# Mutating a minibinder against a DUF86 domain-containing protein

The target was a DUF86 domain-containing protein from Oceanospirillales.

Target sequence: MTDVELAIIDQFIVRFSKLQDAMGAKLFPNVLALTQEHGDLPTFIDKVNKLEKIGAIESASAWLRLREMRNQFAHDYPDDPEIQAGLLNKAYGMADDLLDCLSHIKVFSEPYRAM

Starting binder: MDFFESEDFKEFIKIIKGKDILDDEDFEKLWELAKKNPLLKLFYYFVVLTYKVLSLLAFLNGNKIDFNYIIYSVFFGDDEEDRKRFKELLKRVE

A model of the two together, with the target as the first chain:
Amino acid sequence: MTDVELAIIDQFIVRFSKLQDAMGAKLFPNVLALTQEHGDLPTFIDKVNKLEKIGAIESASAWLRLREMRNQFAHDYPDDPEIQAGLLNKAYGMADDLLDCLSHIKVFSEPYRAM
Amino acid sequence: MDFFESEDFKEFIKIIKGKDILDDEDFEKLWELAKKNPLLKLFYYFVVLTYKVLSLLAFLNGNKIDFNYIIYSVFFGDDEEDRKRFKELLKRVE
Repeated sequence: MTDVELAIIDQFIVRFSKLQDAMGAKLFPNVLALTQEHGDLPTFIDKVNKLEKIGAIESASAWLRLREMRNQFAHDYPDDPEIQAGLLNKAYGMADDLLDCLSHIKVFSEPYRAM
Repeated sequence: MDFFESEDFKEFIKIIKGKDILDDEDFEKLWELAKKNPLLKLFYYFVVLTYKVLSLLAFLNGNKIDFNYIIYSVFFGDDEEDRKRFKELLKRVE
């Protein structure tokens, strides 16, 4: 891979991380507000656990693991085609997992759009 | 050949440039361009992900989607230098 191609992968991971943060900071609170069952949920982890309990996401622990996986991309970029292909495949897998999460949230939220 | 000068990248950008809303046909065209190009596939995933997040937020809050901002976010974020680099890339498509 060229230096430009590696830089594109790095920028994708940065942007992916920003998107996950926006989901946690903006999307998740709005989903909780739909249910009228949310109370004071003082921590982010409390909010994620509540989302699992009401069925808006499948797994709080899977979400937290996905969020932690982004940290693995910052440490090791050896000039090895097999390792670089593994990083791409990991990035695709993270994107697929996030798409699955968004689909689940959409299905959960759909009854509330009838208004 | 430079990735940003490739015909597939130029066609990809043409599909999304200036649009506020993407339909299923648009996403099929994007995928057909992207599925065999590893870097363009990353662009595809980020476009789809960001569009779906913004669509859900718009549904919940009544906000409109700003899809041109999404393209900046794919490469460069909010940083002025990142935006400048992205604008230079867009000139190659036009």

All structures, and all judgments of whether binding rose, fell or held, were computed rather than measured.

## Round 1: Leu49Phe + Tyr72His

Binder Leu49, in helix 3, lay against target Phe16, Ala95, Leu98 and Leu99; Tyr72 had no lasting contact. The variant showed reduced predicted binding and was dropped. Phe49 reached target Leu19, Met23 and Leu102 but left Ala95, while binder Val53 lost Leu19. The ring may have crowded its neighbor, though His72 could also have contributed.

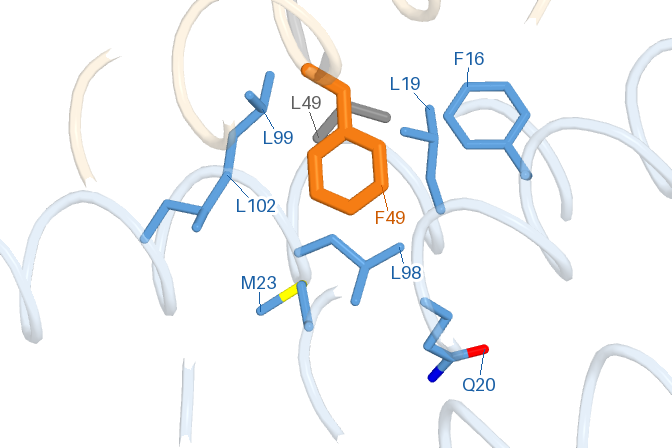
Leu49Phe near target Phe16, Leu19 and Leu99, with the old side chain gray, the new one orange and target residues blue. In every panel, a dashed line is a polar contact in that particular model; the description keeps to bonds found in a majority of the models.

## Round 2: Leu42Arg + Asp82Glu

Binder Leu42 sat among target Ile9, Phe12, Leu88 and Tyr92, and Asp82 formed a salt bridge with target Arg15. The binder ended up binding worse in the prediction, so the starting design stayed. Arg42 lost Phe12 and Glu82 lost the bridge. Either that broken ion pair or a charge in a hydrophobic patch could explain the decline.

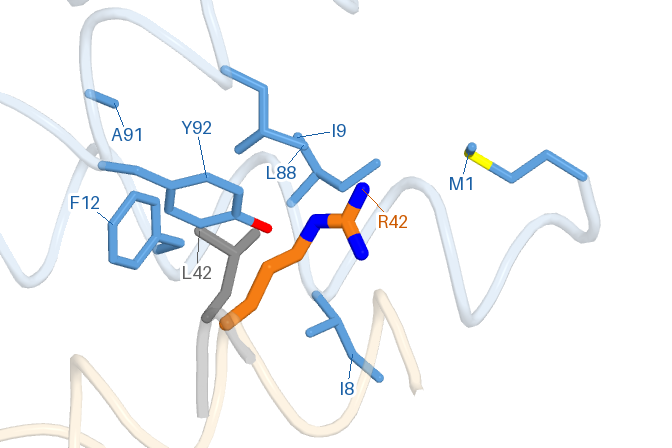
Leu42Arg beside target Ile9, Phe12, Leu88 and Tyr92.

## Round 3: Leu42Ile + Leu56Glu + Phe75Leu

Besides Leu42, this round changed Leu56, which touched target Leu27, Ile105 and Lys106, and Phe75, whose backbone hydrogen-bonded to target Arg15. Modelling left the binder about as potent as the running best, and nothing was kept. Ile42 retained Phe12, Glu56 held only Leu27, and Leu75 grazed Arg15. Staying hydrophobic at 42 probably preserved that patch.

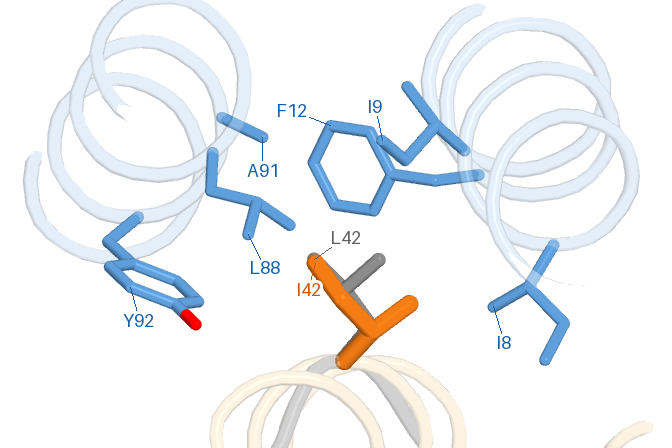
Leu42Ile among target Ile8, Phe12, Leu88 and Tyr92.

## Round 4: Tyr45Phe + Leu57Met

Binder Tyr45 rested on target Tyr92, Ala95 and Leu99 and hydrogen-bonded to Asp96; Leu57 met target Lys26 and Leu27. Following these mutations, the binder was predicted to bind about as strongly as before, and neither was retained. Phe45 lost Asp96 but kept its other partners, as Met57 kept both of its own. The ring seemed to matter more than the hydroxyl.

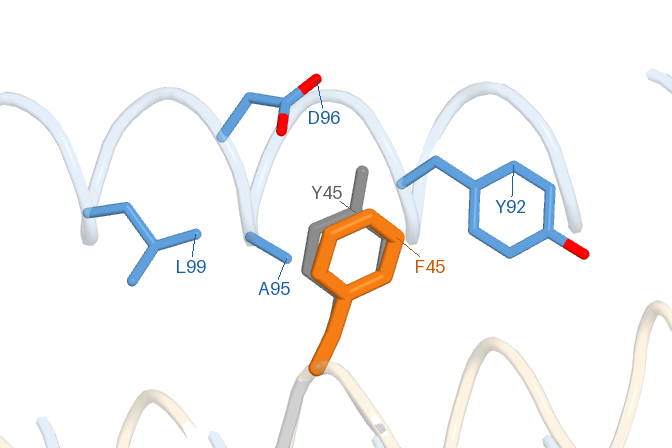
Tyr45Phe beside target Tyr92, Ala95, Asp96 and Leu99.

## Round 5: Phe4Leu + Thr50Ile + Val74Trp

Binder Phe4 touched target Ile8, while Thr50 and Val74 only brushed target Leu19 and Arg15, respectively. The computed verdict was no real change, and the starting design remained. Trp74 lay against Arg15 and made a backbone hydrogen bond to it, Leu4 lost contact, and Ile50 stayed marginal. Gains and losses may have cancelled.

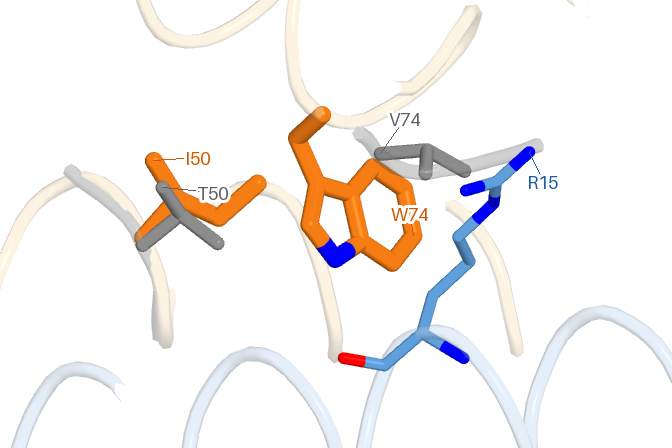
Val74Trp and Thr50Ile with target Arg15, the old binder superimposed on the new pose.

## Round 6: Leu39Tyr + Phe46Ala

In helix 3, Leu39 contacted target Glu5 and Ile8, and Phe46 contacted target Phe12 and Arg15. The variant showed improved predicted binding and became the running best. Tyr39 added Ile9 and Leu88, whereas Ala46 scarcely reached its former partners. Binder Leu42 gained Ile8 and Thr50 settled on Leu19. Wider coverage at 39 or less bulk at 46 may have seated the helix better; the two were not separated.

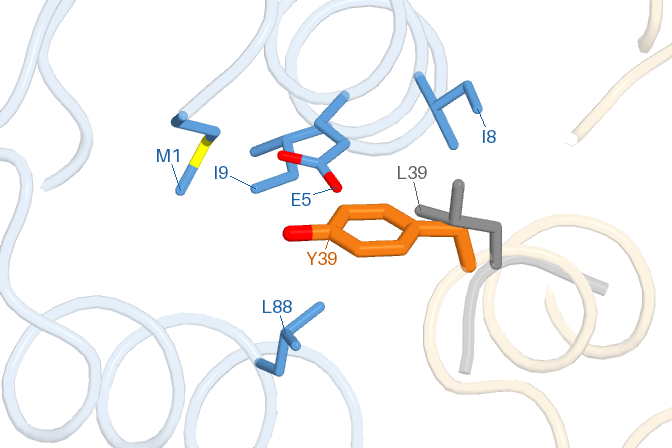
Leu39Tyr near target Glu5, Ile8, Ile9 and Leu88.

## Round 7: Met1Gln + Val53Tyr + Glu81Lys

Binder Val53 had touched target Leu19, Met23 and Leu102 in the starting design; Met1 and Glu81 had no stable partners. The binder ended up binding better computationally, and all three mutations were carried forward. Tyr53 lay across target Lys18, Leu19 and Ala22, and binder Tyr45 and Leu49 both gained Phe12. Gln1 only grazed target Val4 and Lys81 stayed free, making the new ring the likeliest, though unisolated, contributor.

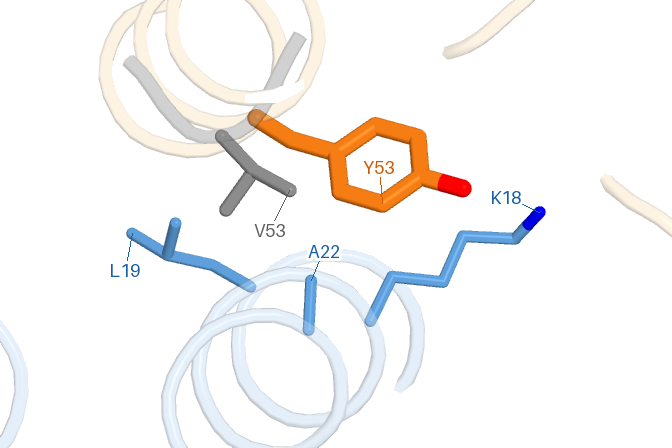
Val53Tyr against target Lys18, Leu19 and Ala22, the old binder superimposed on the new pose.

## Round 8: Leu42Glu + Asp82Tyr + Phe86Tyr

Binder Leu42 occupied the patch around target Phe12. In helix 5, Asp82 skimmed target Gln11 and Val14, and Phe86 touched target Ala7 and Gln11. The mutations rendered the binder far less potent in the model and were discarded. Glu42 kept only Ile8 and Tyr92, neither new tyrosine held contact, and binder Pro38 lost its backbone hydrogen bond to Tyr92. As in round 2, a charge at 42 was a plausible cause.

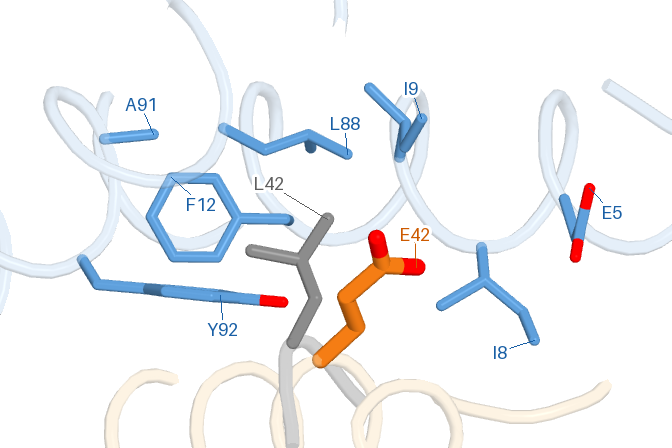
Leu42Glu beside target Ile8, Ile9, Phe12 and Tyr92.

## Round 9: Lys41His + Gly77Pro

Binder Lys41 leaned on target Tyr92, and the loop residue Gly77 lightly touched target Gln11 and Arg15. Afterward, the binder was expected to bind about as strongly as before, so the running best stood. His41 kept Tyr92 and Pro77 made no persistent contact, suggesting that position 41 did not need lysine's charge.

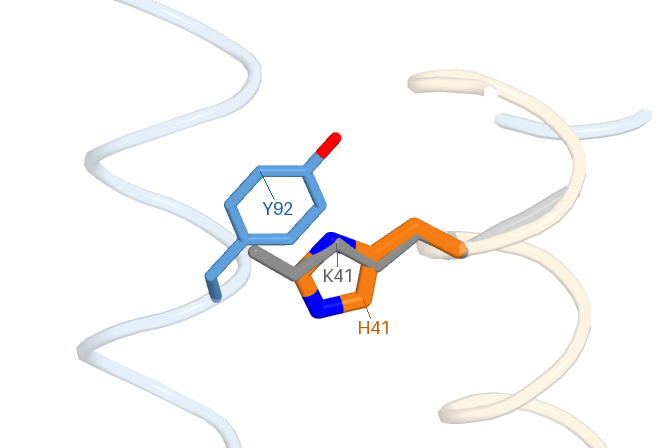
Lys41His next to target Tyr92.

## Round 10: Tyr39Phe + Ser73Gln

Binder Tyr39 covered target Glu5, Ile9 and Leu88, and Ser73 hydrogen-bonded to target Arg15. The predicted verdict was essentially no change, and the pair was set aside. Phe39 kept those partners and added target Met1. Gln73 lost its bond, while binder Asp82 gained a salt bridge with target Lys18. The hydroxyl at 39 appeared dispensable.

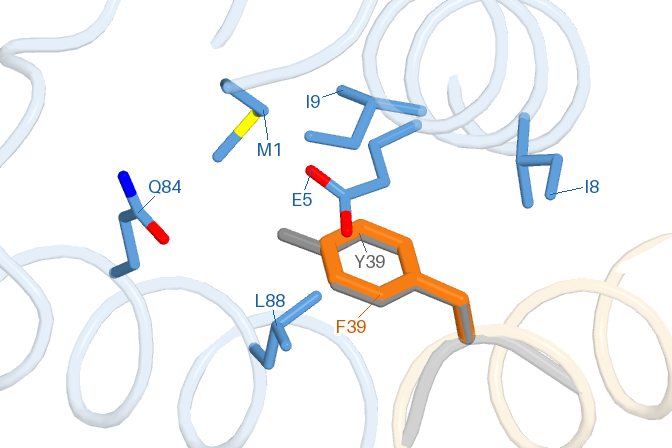
Tyr39Phe near target Met1, Glu5, Ile9 and Leu88.

## Round 11: Phe4Met + Gly77Tyr

Binder Phe4 now touched target Val4, and Gly77 sat at the fringe of target Gln11 and Arg15. The variant showed roughly unchanged predicted binding and was not adopted. Met4 preserved the Val4 contact, while Tyr77 found no partner. Position 4 apparently tolerated different hydrophobic side chains.

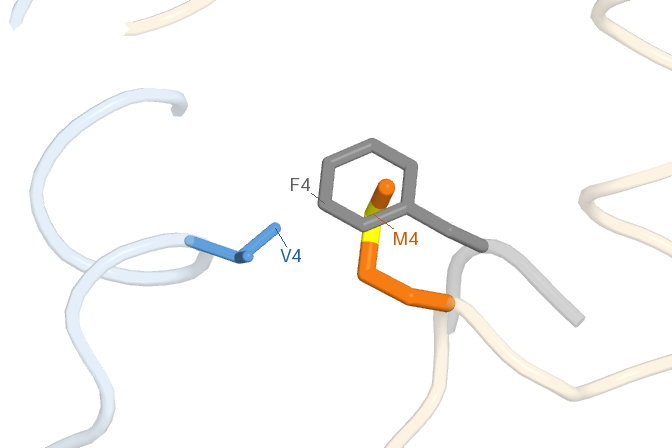
Phe4Met beside target Val4.

## Round 12: Phe3Tyr + Lys41Tyr + Leu60Tyr

Binder Phe3 contacted target Val4 and Ile8, Lys41 contacted target Tyr92, and Leu60 contacted target Lys26, Leu27 and Asn30. The binder ended up far worse in predicted binding and was rejected. It could not be placed reliably on the target, so contacts could not explain the loss or single out a tyrosine.

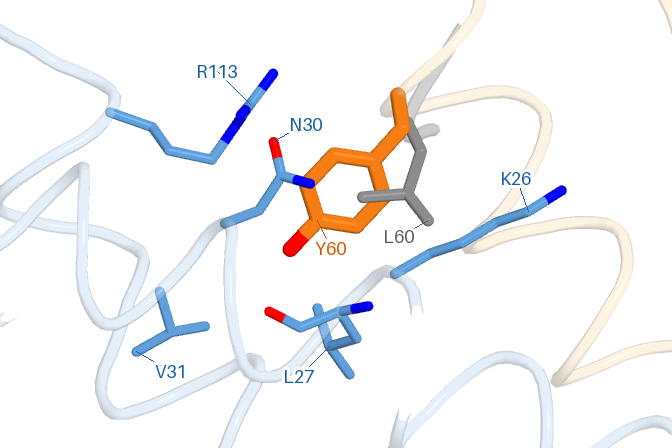
Leu60Tyr near target Lys26, Leu27 and Asn30, the variant superimposed on the earlier design's pose.

## Round 13: Lys41Arg + Leu49Lys + Leu56Met

Along helix 3, Lys41 met target Tyr92; Leu49 met target Phe12, Arg15, Phe16 and Leu99; and Leu56 met target Ala22, Met23 and Leu27. These mutations made the modelled binder far less potent and were dropped. The binder shifted: Arg41 kept Tyr92, Met56 moved toward target Ile105 and Lys106, and Lys49 touched only Leu19 and Leu99. Placing a charge in this hydrophobic groove was probably the main cost.

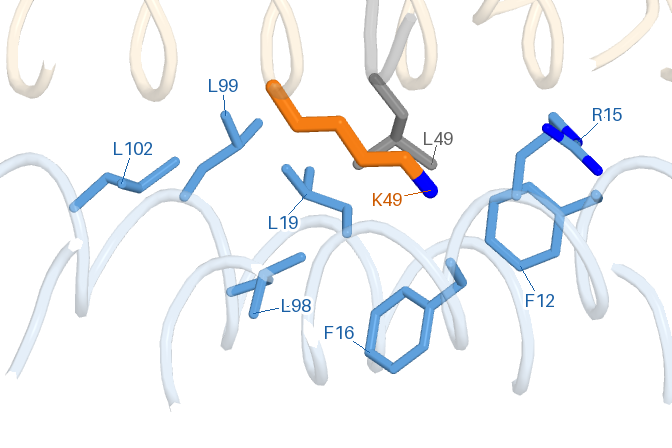
Leu49Lys among target Phe12, Phe16, Leu19 and Leu99.

## Round 14: Phe43Gly + Thr50Ile + Gly77Met

All three binder residues made only glancing contact: Phe43 with target Ile8, Thr50 with target Arg15, and Gly77 with target Gln11 and Arg15. Following the mutations, predicted binding was weaker, and the running best was unchanged. Met77 gained a backbone hydrogen bond to Gln11, but the pose moved and binder Tyr45 lost Phe12. Glycine at 43 may have destabilized helix 3.

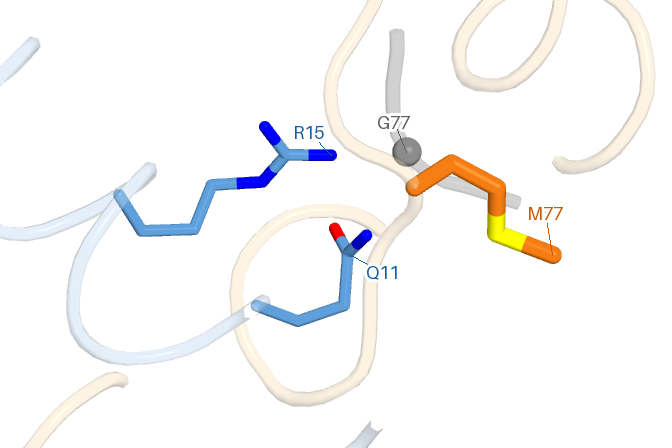
Gly77Met near target Gln11 and Arg15.

## Round 15: Lys41Leu + Gly77Pro + Asp82Val

Binder Lys41 lay on target Tyr92, while Gly77 and Asp82 hovered near target Gln11. The computed verdict was improvement, and this variant became the running best. Leu41 kept Tyr92, Pro77 stayed peripheral, and Val82 engaged target Ala7, which binder Phe86 released. Since Pro77 had brought no gain alongside His41 in round 9, the hydrophobic replacements at 41 and 82 seemed the likelier contributors.

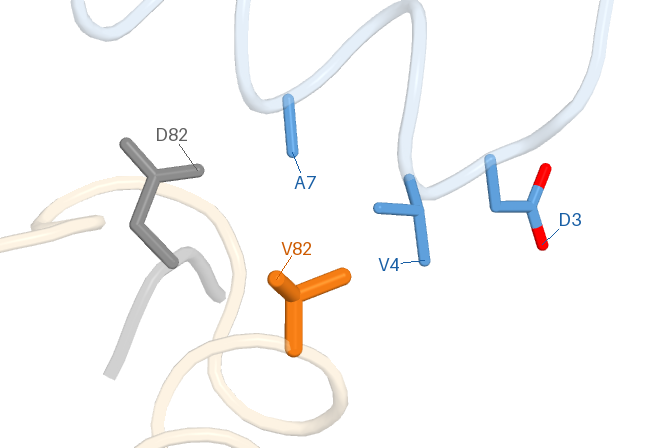
Asp82Val near target Asp3, Val4 and Ala7, the old binder superimposed on the new pose.

## Round 16: Ser6Thr + Ile13Leu + Asp78Met

Binder Ser6 and Ile13 had no regular target contact, and Asp78 just brushed target Val14. The variant showed reduced predicted binding and was discarded. Met78 reached target Ala7, Ile8 and Gln11, while Thr6 and Leu13 remained uninvolved. These added contacts did not explain the decline.

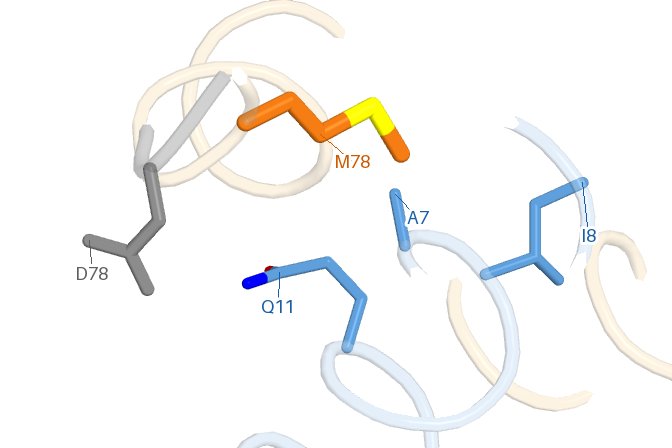
Asp78Met against target Ala7, Ile8 and Gln11, the old binder superimposed on the new pose.

## Round 17: Phe3Tyr + Tyr53Ala + Asp78Asn

Binder Phe3 touched target Val4 and Ile8, Tyr53 spanned target Lys18, Leu19 and Ala22, and Asp78 grazed target Val14. The binder ended up binding far worse in the prediction, and none was kept. Ala53 reached only Leu19 and Leu102, Tyr3 lost Val4, and Asn78 had no partner. Binder Tyr45 and Leu49 lost Phe12, reversing their round 7 gain. Removing the ring at 53 likely hurt, although Tyr3 also appeared in the steep decline of round 12.

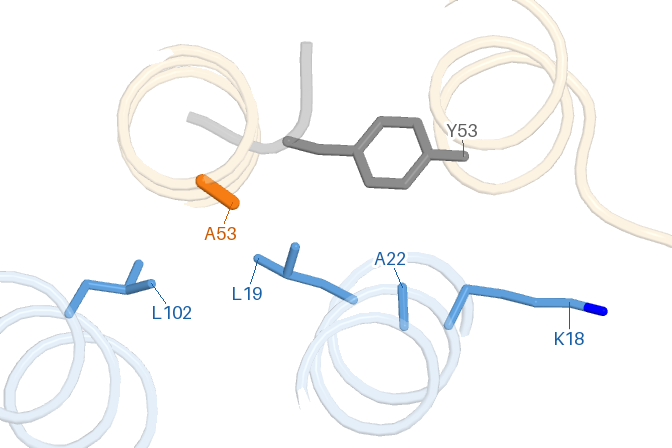
Tyr53Ala near target Lys18, Leu19, Ala22 and Leu102.

## The overall best design

The round 15 design was best, carrying Met1Gln + Leu39Tyr + Lys41Leu + Phe46Ala + Val53Tyr + Gly77Pro + Glu81Lys + Asp82Val. Its predicted binding was far better than the start's, with a confidently modelled interface.

Final binder: QDFFESEDFKEFIKIIKGKDILDDEDFEKLWELAKKNPYLLLFYYAVVLTYKYLSLLAFLNGNKIDFNYIIYSVFFPDDEKVRKRFKELLKRVE

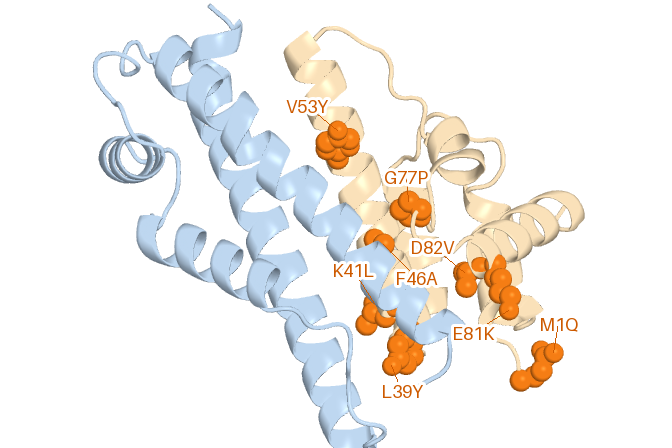
The final complex, with the target pale blue, the binder pale orange and side chains differing from the start as orange spheres.

## What this target wants

The predictions favored a largely hydrophobic face on binder helix 3: an aromatic ring at 39 over target Ile9 and Leu88, leucine or isoleucine at 42 against Phe12, an aromatic at 45 beside Tyr92, leucine at 49 by Phe16 and Leu99, and tyrosine at 53 across Lys18, Leu19 and Ala22. The best design also had small Ala46, hydrophobic Leu41 and Val82, and Phe3 and Leu60 at opposite ends of the interface. The hydroxyls at 39 and 45 seemed optional.

The predictions disfavored variants with charge at 42 or 49, phenylalanine at 49, alanine at 53, glycine at 43 or tyrosine at 3, although each came with other mutations. Extra loop contacts did not by themselves signal better predicted binding.